Q: The target is a PIN domain-containing protein from the TACK group.

Target sequence: MYLFDASAVVNILKRGRASALYQGAVLDLTVYEAFNAVWKELYLLRRIDIDTAHSYVKALSRVFDVLPTFTVRGVESEVLKLAGELGVAFYDGSYVYTAASRGLTLVTDDKG

Starting binder: MVLELPDFIRAVLKALAENDPSEIKFYEEVDDDGDLVVVMRTPDGRVYRVKAKDRKELEDLLEVFRLFAQ

Predicted starting complex, target first:
Amino acid sequence: MYLFDASAVVNILKRGRASALYQGAVLDLTVYEAFNAVWKELYLLRRIDIDTAHSYVKALSRVFDVLPTFTVRGVESEVLKLAGELGVAFYDGSYVYTAASRGLTLVTDDKG
Amino acid sequence: MVLELPDFIRAVLKALAENDPSEIKFYEEVDDDGDLVVVMRTPDGRVYRVKAKDRKELEDLLEVFRLFAQ
């Protein structure tokens, strides 16, 4: 079972591979990051038009309606400690901690 | 079988994972009560249904599911 970050979820949808999400989970953080990625594509990078952006928002909304969504609420101190040990941001620590504690395989397009 | 929307979406993602996406059919029906329905037919002959509350939701759902299957 996979844990996807926002880059992975968005890229999977853009490549027409939505079936890959069936076995996956995300963080609550992933939801905000994914919609922000659409915002960047539309307004900052100007790679897509408004109608395309709304199609991705609709698709992402339905994905997040059904994927298991985890949180680091209640384990913030453990995540902070792990992030410090690994030399990464709290956001990255949240993904690593959740993947390790739940036996998930982390999927990311990030090299960090 | 008529599903609630979250169960229908899970069925869509599962069907796309288990089959060639080109073999999954999405279309609309009007049921006996006049309600709008999104239908998914899988190649094994199973049929899944979800009611849409109005024409806009029907069109949005079909758009999403066809995007999933692209």

A: Every structure and every effect on binding described here is computed rather than measured.

Q: The first round is L13F/L16D/F68H. In the binder's first helix, L13 rests on target A18 and Y22, and L16 grazes S19. In its second, F68 contacts target L13, A18, A59 and V63. Does the variant show enhanced predicted affinity over the starting baseline?

A: No, greatly diminished, and no reliable bound arrangement emerges. Putting a charge and a polar ring near a mostly nonpolar patch may be responsible, though the three changes cannot be separated.

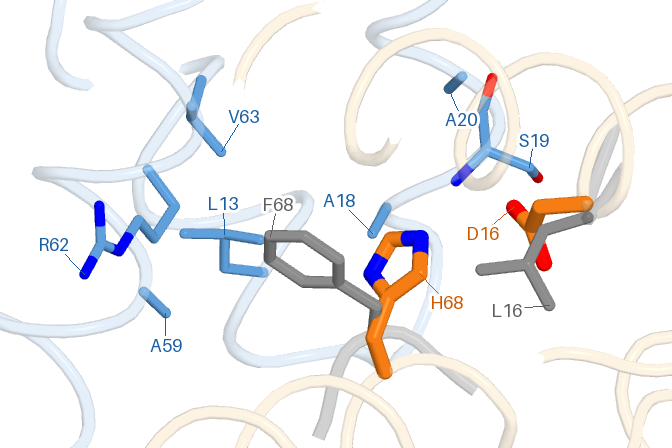
F68H/L16D overlaid on the baseline pose near target L13, A18, S19 and V63, with old side chains gray, new ones orange and target residues blue. Only one of the repeated predictions is pictured each time, with dashes for its possible hydrogen bonds; some don't hold up in repeat predictions, and the text doesn't count them.

Q: Binder I9 lies against target R62 and V66, R10 against V66, and L67 against S55 and A59. Tell me what I9D/R10L/L67F does to affinity.

A: It lowers predicted affinity sharply, leaving the binder's placement uncertain. Aspartate is costly to shield from water, so it probably substitutes poorly for isoleucine, even with a target arginine nearby.

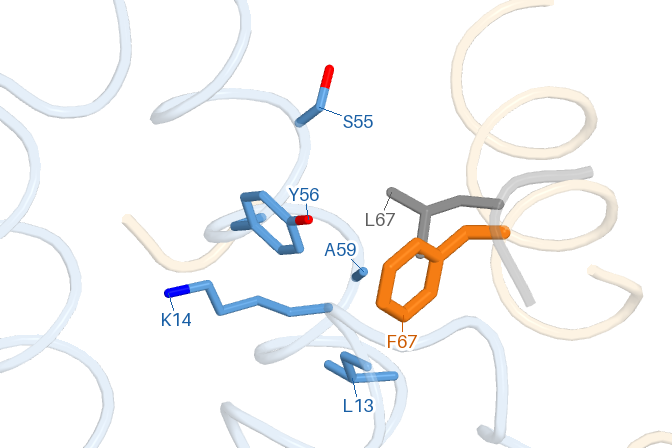
L67F overlaid on the baseline pose near target S55, Y56 and A59.

Q: Along the binder's first helix, L5 skims target R62, R10 meets V66, and L13 meets A18 and Y22. Would L5D/R10Y/L13W make it bind any differently?

A: Yes, far more weakly in the prediction, with no trustworthy complex to inspect. One possibility is that tryptophan is too bulky for the space leucine fills.

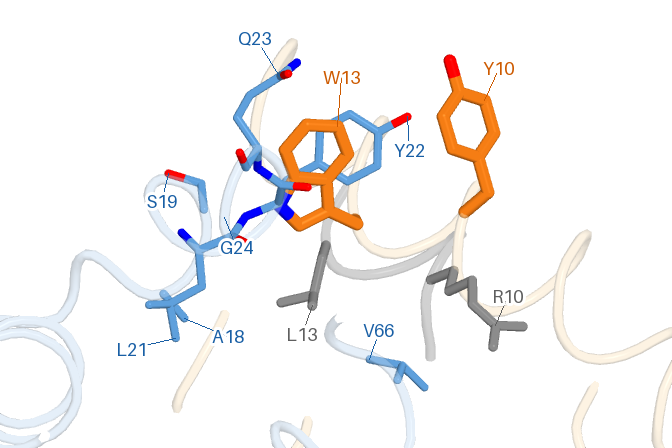
L13W/R10Y overlaid on the baseline pose near target A18, Y22 and V66.

Q: Binder A17 touches target Y22, while E63 hydrogen-bonds to S55 and forms a salt bridge with K58. The terminal Q70 contacts target G16 and hydrogen-bonds to the target L13 backbone. Does A17R/E63S/Q70R enhance affinity?

A: No, predicted affinity is diminished. R17 still meets target Y22, and R70 hydrogen-bonds to target Y56 and the backbones of L13 and K14. But S63 hardly reaches target K58, and binder E57 and L61 lose target R62. The lost charge pairs may outweigh the added hydrogen bonds.

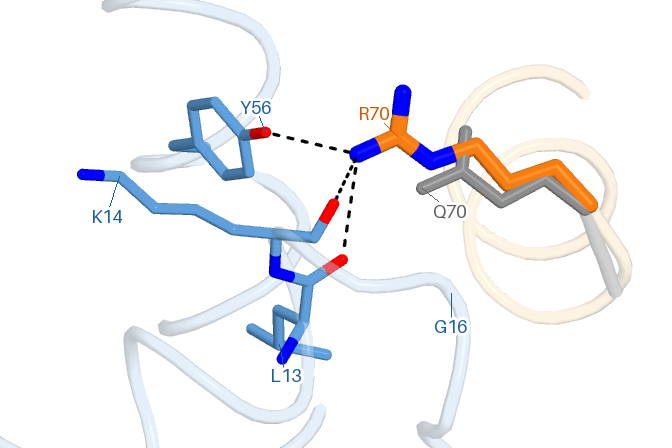
Q70R beside target L13, K14, G16 and Y56.

Q: What does I9A/K14R/Q70L do to affinity? Binder I9 sits on target R62 and V66, K14 on Y22, and Q70 by target L13 and G16.

A: It is predicted to lower it greatly, and the new contacts are uncertain. Alanine removes most of isoleucine's packing surface, and leucine has no side-chain hydrogen bond to offer; either could contribute.

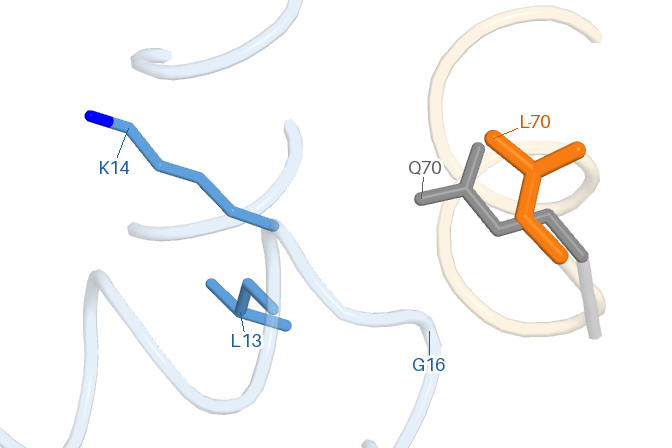
Q70L beside target L13, K14 and G16.

Q: On the binder's second helix, D60 and E63 both pair with target K58, and V64 nestles among K58, A59 and R62. Would D60N/E63D/V64K alter binding?

A: Yes, it is expected to be much weaker, with no dependable docking. Removing one acid, shortening another and placing lysine between two positive target residues plausibly spoils the charge match.

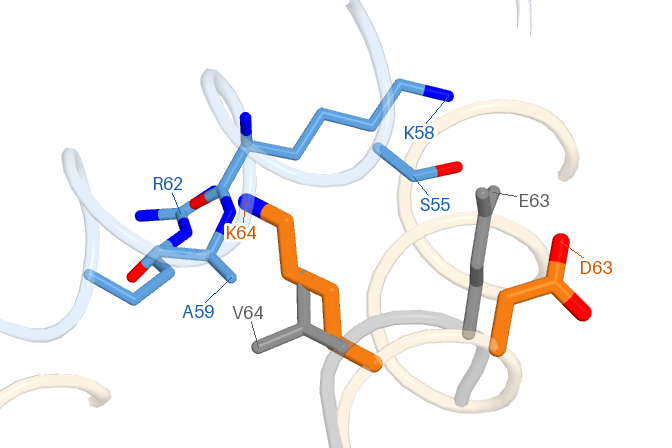
V64K/E63D overlaid on the baseline pose near target S55, K58, A59 and R62.

Q: I9F/V64I/L67V swaps nonpolar residues. Binder I9 contacts target R62 and V66; V64 contacts K58, A59 and R62; L67 contacts S55 and A59. Is affinity enhanced over the baseline?

A: No, computed affinity is greatly diminished. F9 keeps only target R62, I64 loses R62, and V67 meets Y56 and A59. Binder R10 and Q70 gain hydrogen bonds, but the E57 and E63 salt bridges and L61's packing disappear. This suggests that shape matters here as well as hydrophobicity.

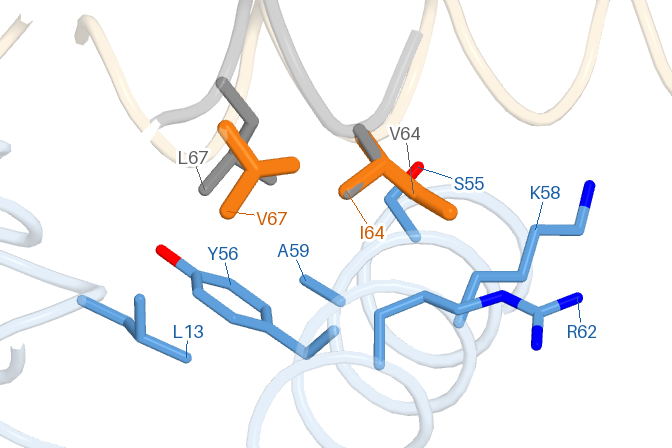
L67V/V64I beside target S55, Y56, K58, A59 and R62.

Q: Binder L13 and F68 share target A18, with L13 also on Y22 and F68 reaching A59 and V63. Binder L61 leans on target R62. Tell me how L13V/L61M/F68Y affects affinity.

A: Predicted affinity falls steeply, and the binder has no convincing position. Valine may fall short of leucine's reach, and tyrosine's hydroxyl may be awkward in nonpolar surroundings.

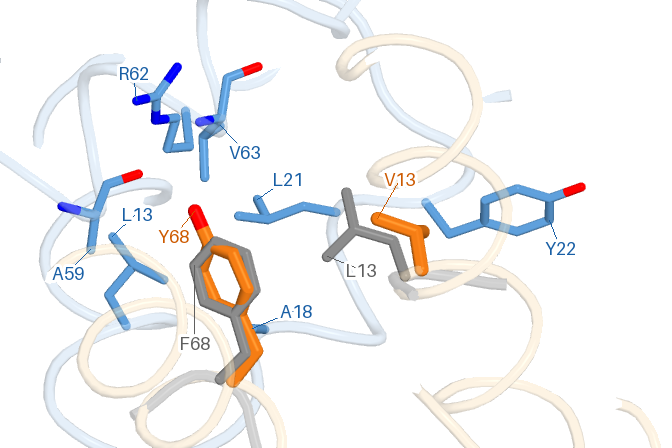
F68Y/L13V overlaid on the baseline pose near target L13, A18, Y22 and V63.

Q: Would L5D/P6Y/L61E bind any differently? Binder L5 and P6 only brush target R62 and V66, respectively, while L61 rests on R62.

A: Yes, more weakly, by prediction. D5 makes no lasting contact, Y6 lies on target V66, and binder R10 gains packing and a backbone hydrogen bond with target Y22. E61 packs and pairs with target R62, but binder E57 loses its own bridge there. The new salt bridge may merely replace the old; the contacts don't fully explain the decline.

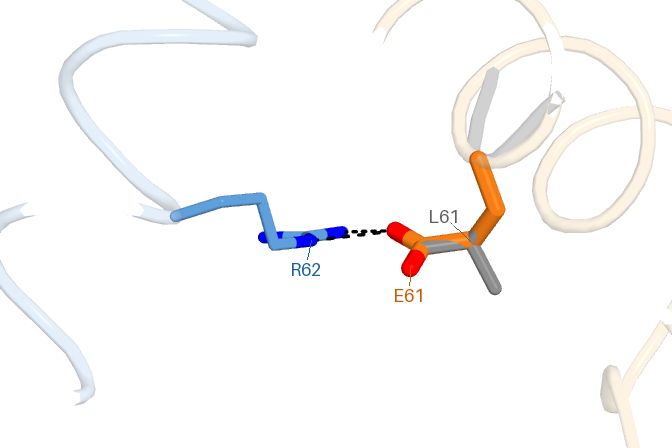
L61E beside target R62.

Q: Binder E4, in a loop, and R46, in the third strand, have no steady target contacts, whereas V64 touches target K58, A59 and R62. Does E4S/R46E/V64I show enhanced affinity?

A: No, modelled affinity is diminished. S4 and E46 stay off the interface. I64 and binder L61 both lose target R62, and L67 loses S55 and A59. Isoleucine's extra carbon may nudge the helix away, although indirect effects of the other changes remain possible.

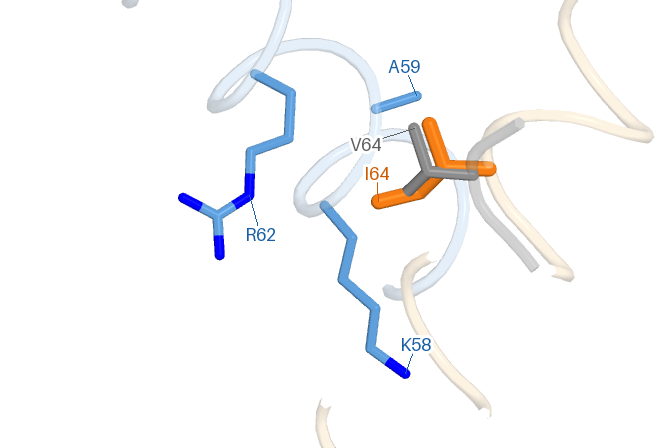
V64I beside target K58, A59 and R62.

Q: Binder L16 grazes target S19, D35 sits off the interface in the second strand, and Q70 engages target G16 and the L13 backbone. What does L16M/D35R/Q70F do to affinity?

A: It raises predicted affinity, so this variant replaces the starting design as the baseline. M16 and F70 only skim target S19 and G16, and R35 has no steady partner. Binder F68 gains a backbone-to-backbone hydrogen bond with target A18, while L67 loses A59. The helix end may settle more favorably, but no single change can take the credit.

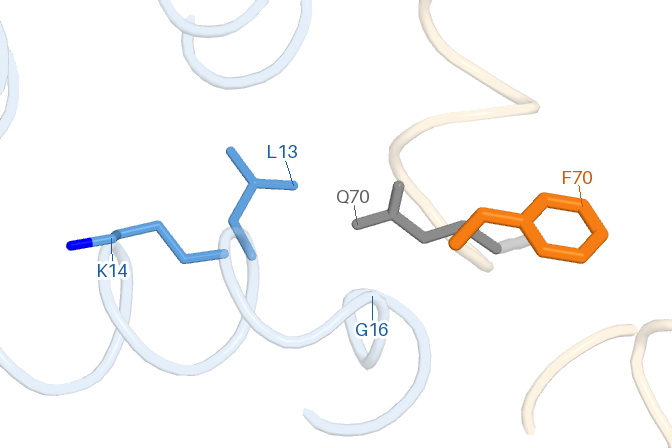
Q70F beside target L13, K14 and G16.

Q: Would K51R/V64T/F68Y bind differently from this baseline? Binder K51, in the third strand, has no regular contact. V64 meets target K58, A59 and R62, and F68 fills the patch of target L13, A18, A59 and V63.

A: Yes, the prediction is weaker binding. R51 stays uninvolved. Y68 keeps the patch and adds hydrogen bonds to the target R17 and A59 backbones, but T64 retains only A59, and binder E63 loses its bridge to target K58. A polar group at position 64 may cost more than those bonds return.

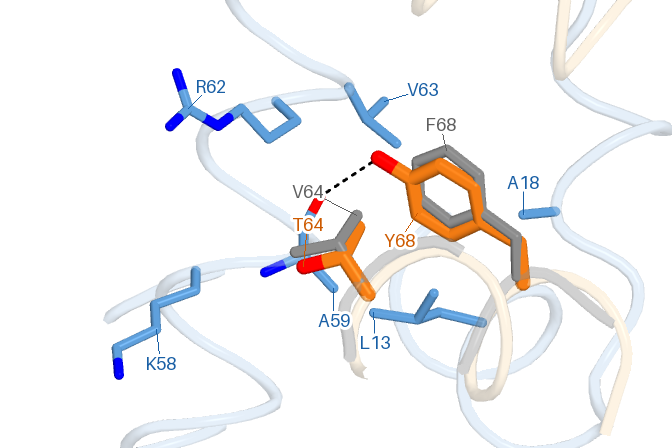
F68Y/V64T beside target A18, K58, A59 and V63.

Q: Binder I9 covers target R62 and V66, L13 covers A18 and Y22, and F70 brushes G16. Does I9Y/L13S/F70Q improve on the baseline's affinity?

A: No, it is predicted to be far lower, with no credible bound structure. Serine probably leaves the target's Y22 ring poorly covered, and tyrosine may not fit where isoleucine does.

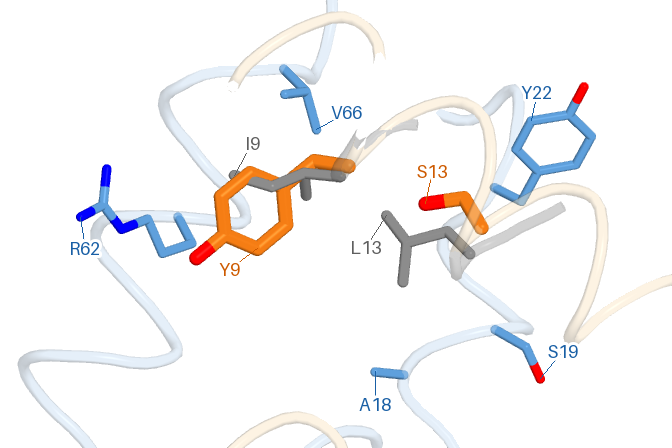
I9Y/L13S overlaid on the baseline pose near target A18, Y22, R62 and V66.

Q: Late in the binder's second helix, E63 bonds with target S55 and K58, L67 touches S55, and A69 just reaches G16. Tell me what E63N/L67W/A69L does to affinity.

A: It lowers computed affinity greatly, and the interface cannot be reliably placed. Neutral asparagine cannot keep the salt bridge, and the two larger side chains may crowd the helix end.

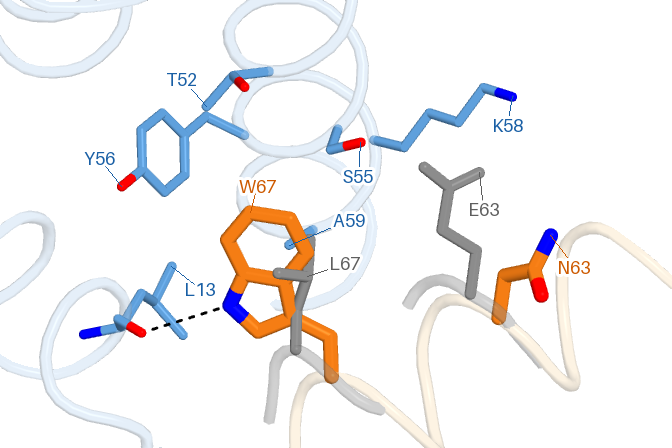
L67W/E63N beside target S55, Y56, K58 and A59.

Q: Binder A17 contacts target Y22, F68 spans target L13, A18, A59 and V63, and F70 skims G16. Would A17L/F68L/F70T leave binding any different?

A: Yes, it is modelled as much weaker. L17 meets target S19 and Y22, binder M16 settles onto A18 and S19, and T70 still skims G16. However, L68 reaches only target A18. Extra packing along the first helix apparently cannot make up for the missing ring.

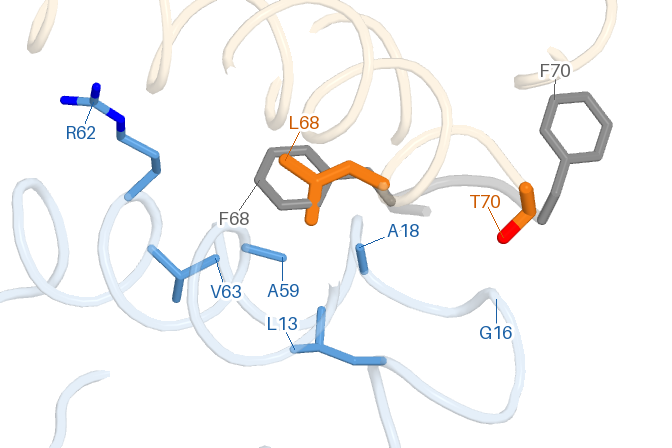
F68L/F70T beside target L13, G16, A18, A59 and V63.

Q: Does D60E/V64F/A69S enhance affinity? Binder D60 pairs with target K58, V64 lies among K58, A59 and R62, and A69 lightly touches G16.

A: No, expected affinity is sharply diminished, and no clear binding mode appears. Glutamate preserves the charge, so a likelier culprit is phenylalanine overfilling valine's space.

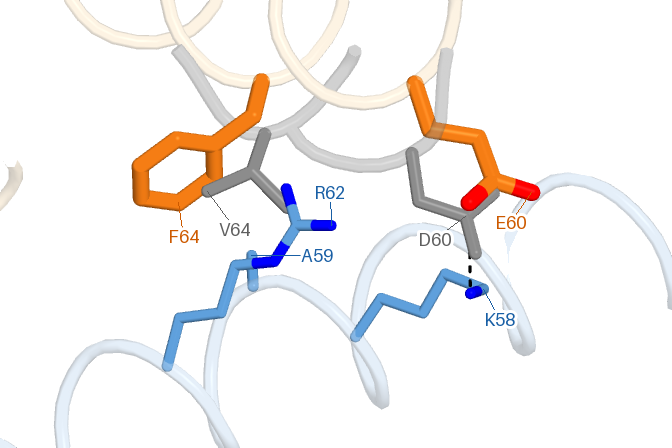
V64F/D60E beside target K58, A59 and R62.

Q: Binder V37, in the second strand, and R66, in the second helix, lack steady target contacts, and F70 grazes target G16. What does V37L/R66H/F70H do to affinity?

A: It raises predicted affinity, and all three changes join the baseline. L37 and H66 remain without steady partners, and H70 still only grazes target G16, so the contacts don't explain the gain.

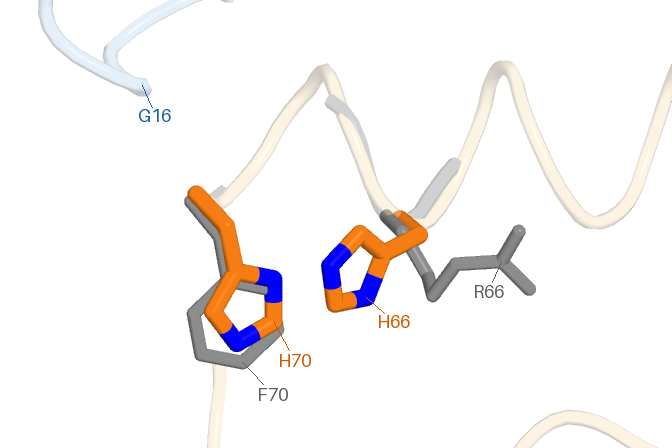
F70H/R66H with target G16.

Q: Binder M16 brushes target S19, A17 now only brushes S19 and Y22, and F68 occupies its patch between target A18 and V63. Would M16V/A17F/F68L bind any differently?

A: Yes, far more weakly, as predicted. V16 rests on target S19, and F17 spreads over S19, Y22 and Q23. Yet L68 again keeps only target A18, while binder L13 loses A18 and L61 loses R62. Both variants containing F68L fare badly, which points to the ring's importance without isolating it.

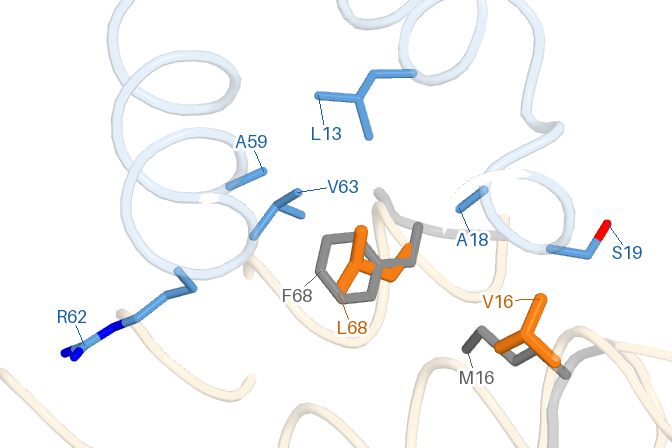
F68L/M16V beside target L13, A18, S19, A59 and V63.

Q: Which design is best overall?

A: The one carrying L16M/D35R/V37L/R66H/Q70H, which is predicted to bind more strongly than the start and has a confidently modelled interface.

Its sequence: MVLELPDFIRAVLKAMAENDPSEIKFYEEVDDDGRLLVVMRTPDGRVYRVKAKDRKELEDLLEVFHLFAH

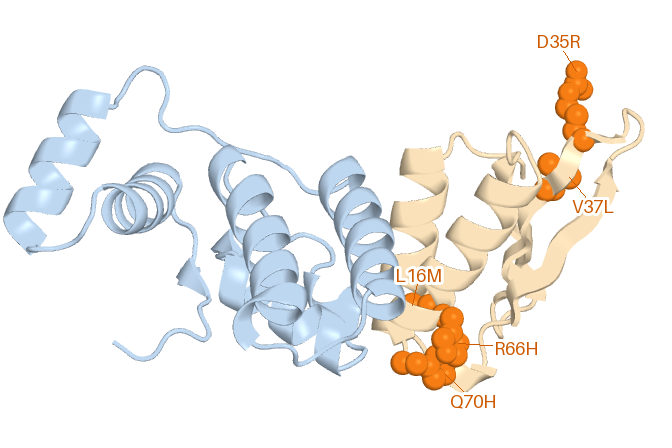
The whole final complex, with the target pale blue, the binder pale orange and side chains that differ from the start as orange spheres.

Q: What does this target want from a binder?

A: The predictions favor closely fitted nonpolar side chains on two helices. Binder F68 supplies an aromatic ring for target L13, A18, A59 and V63, plus a backbone hydrogen bond to A18. A small V64 fits against target A59, between K58 and R62. The binder's aliphatic I9 and L13 cover target R62 and V66, and A18 and Y22, respectively, with further packing from binder R10, K14, L61 and L67. Alongside these, the predictions favor acids: binder D60 and E63 for target K58, and E57 for R62.

They argue against enlarging position 64 or making it polar, replacing the phenylalanine at 68, reshaping 9 or 13, or giving up salt bridges for peripheral contacts. Because the changes come in groups, each of these preferences is an inference. The predicted gains come from changes at the rim or away from the interface that leave those central side chains in place.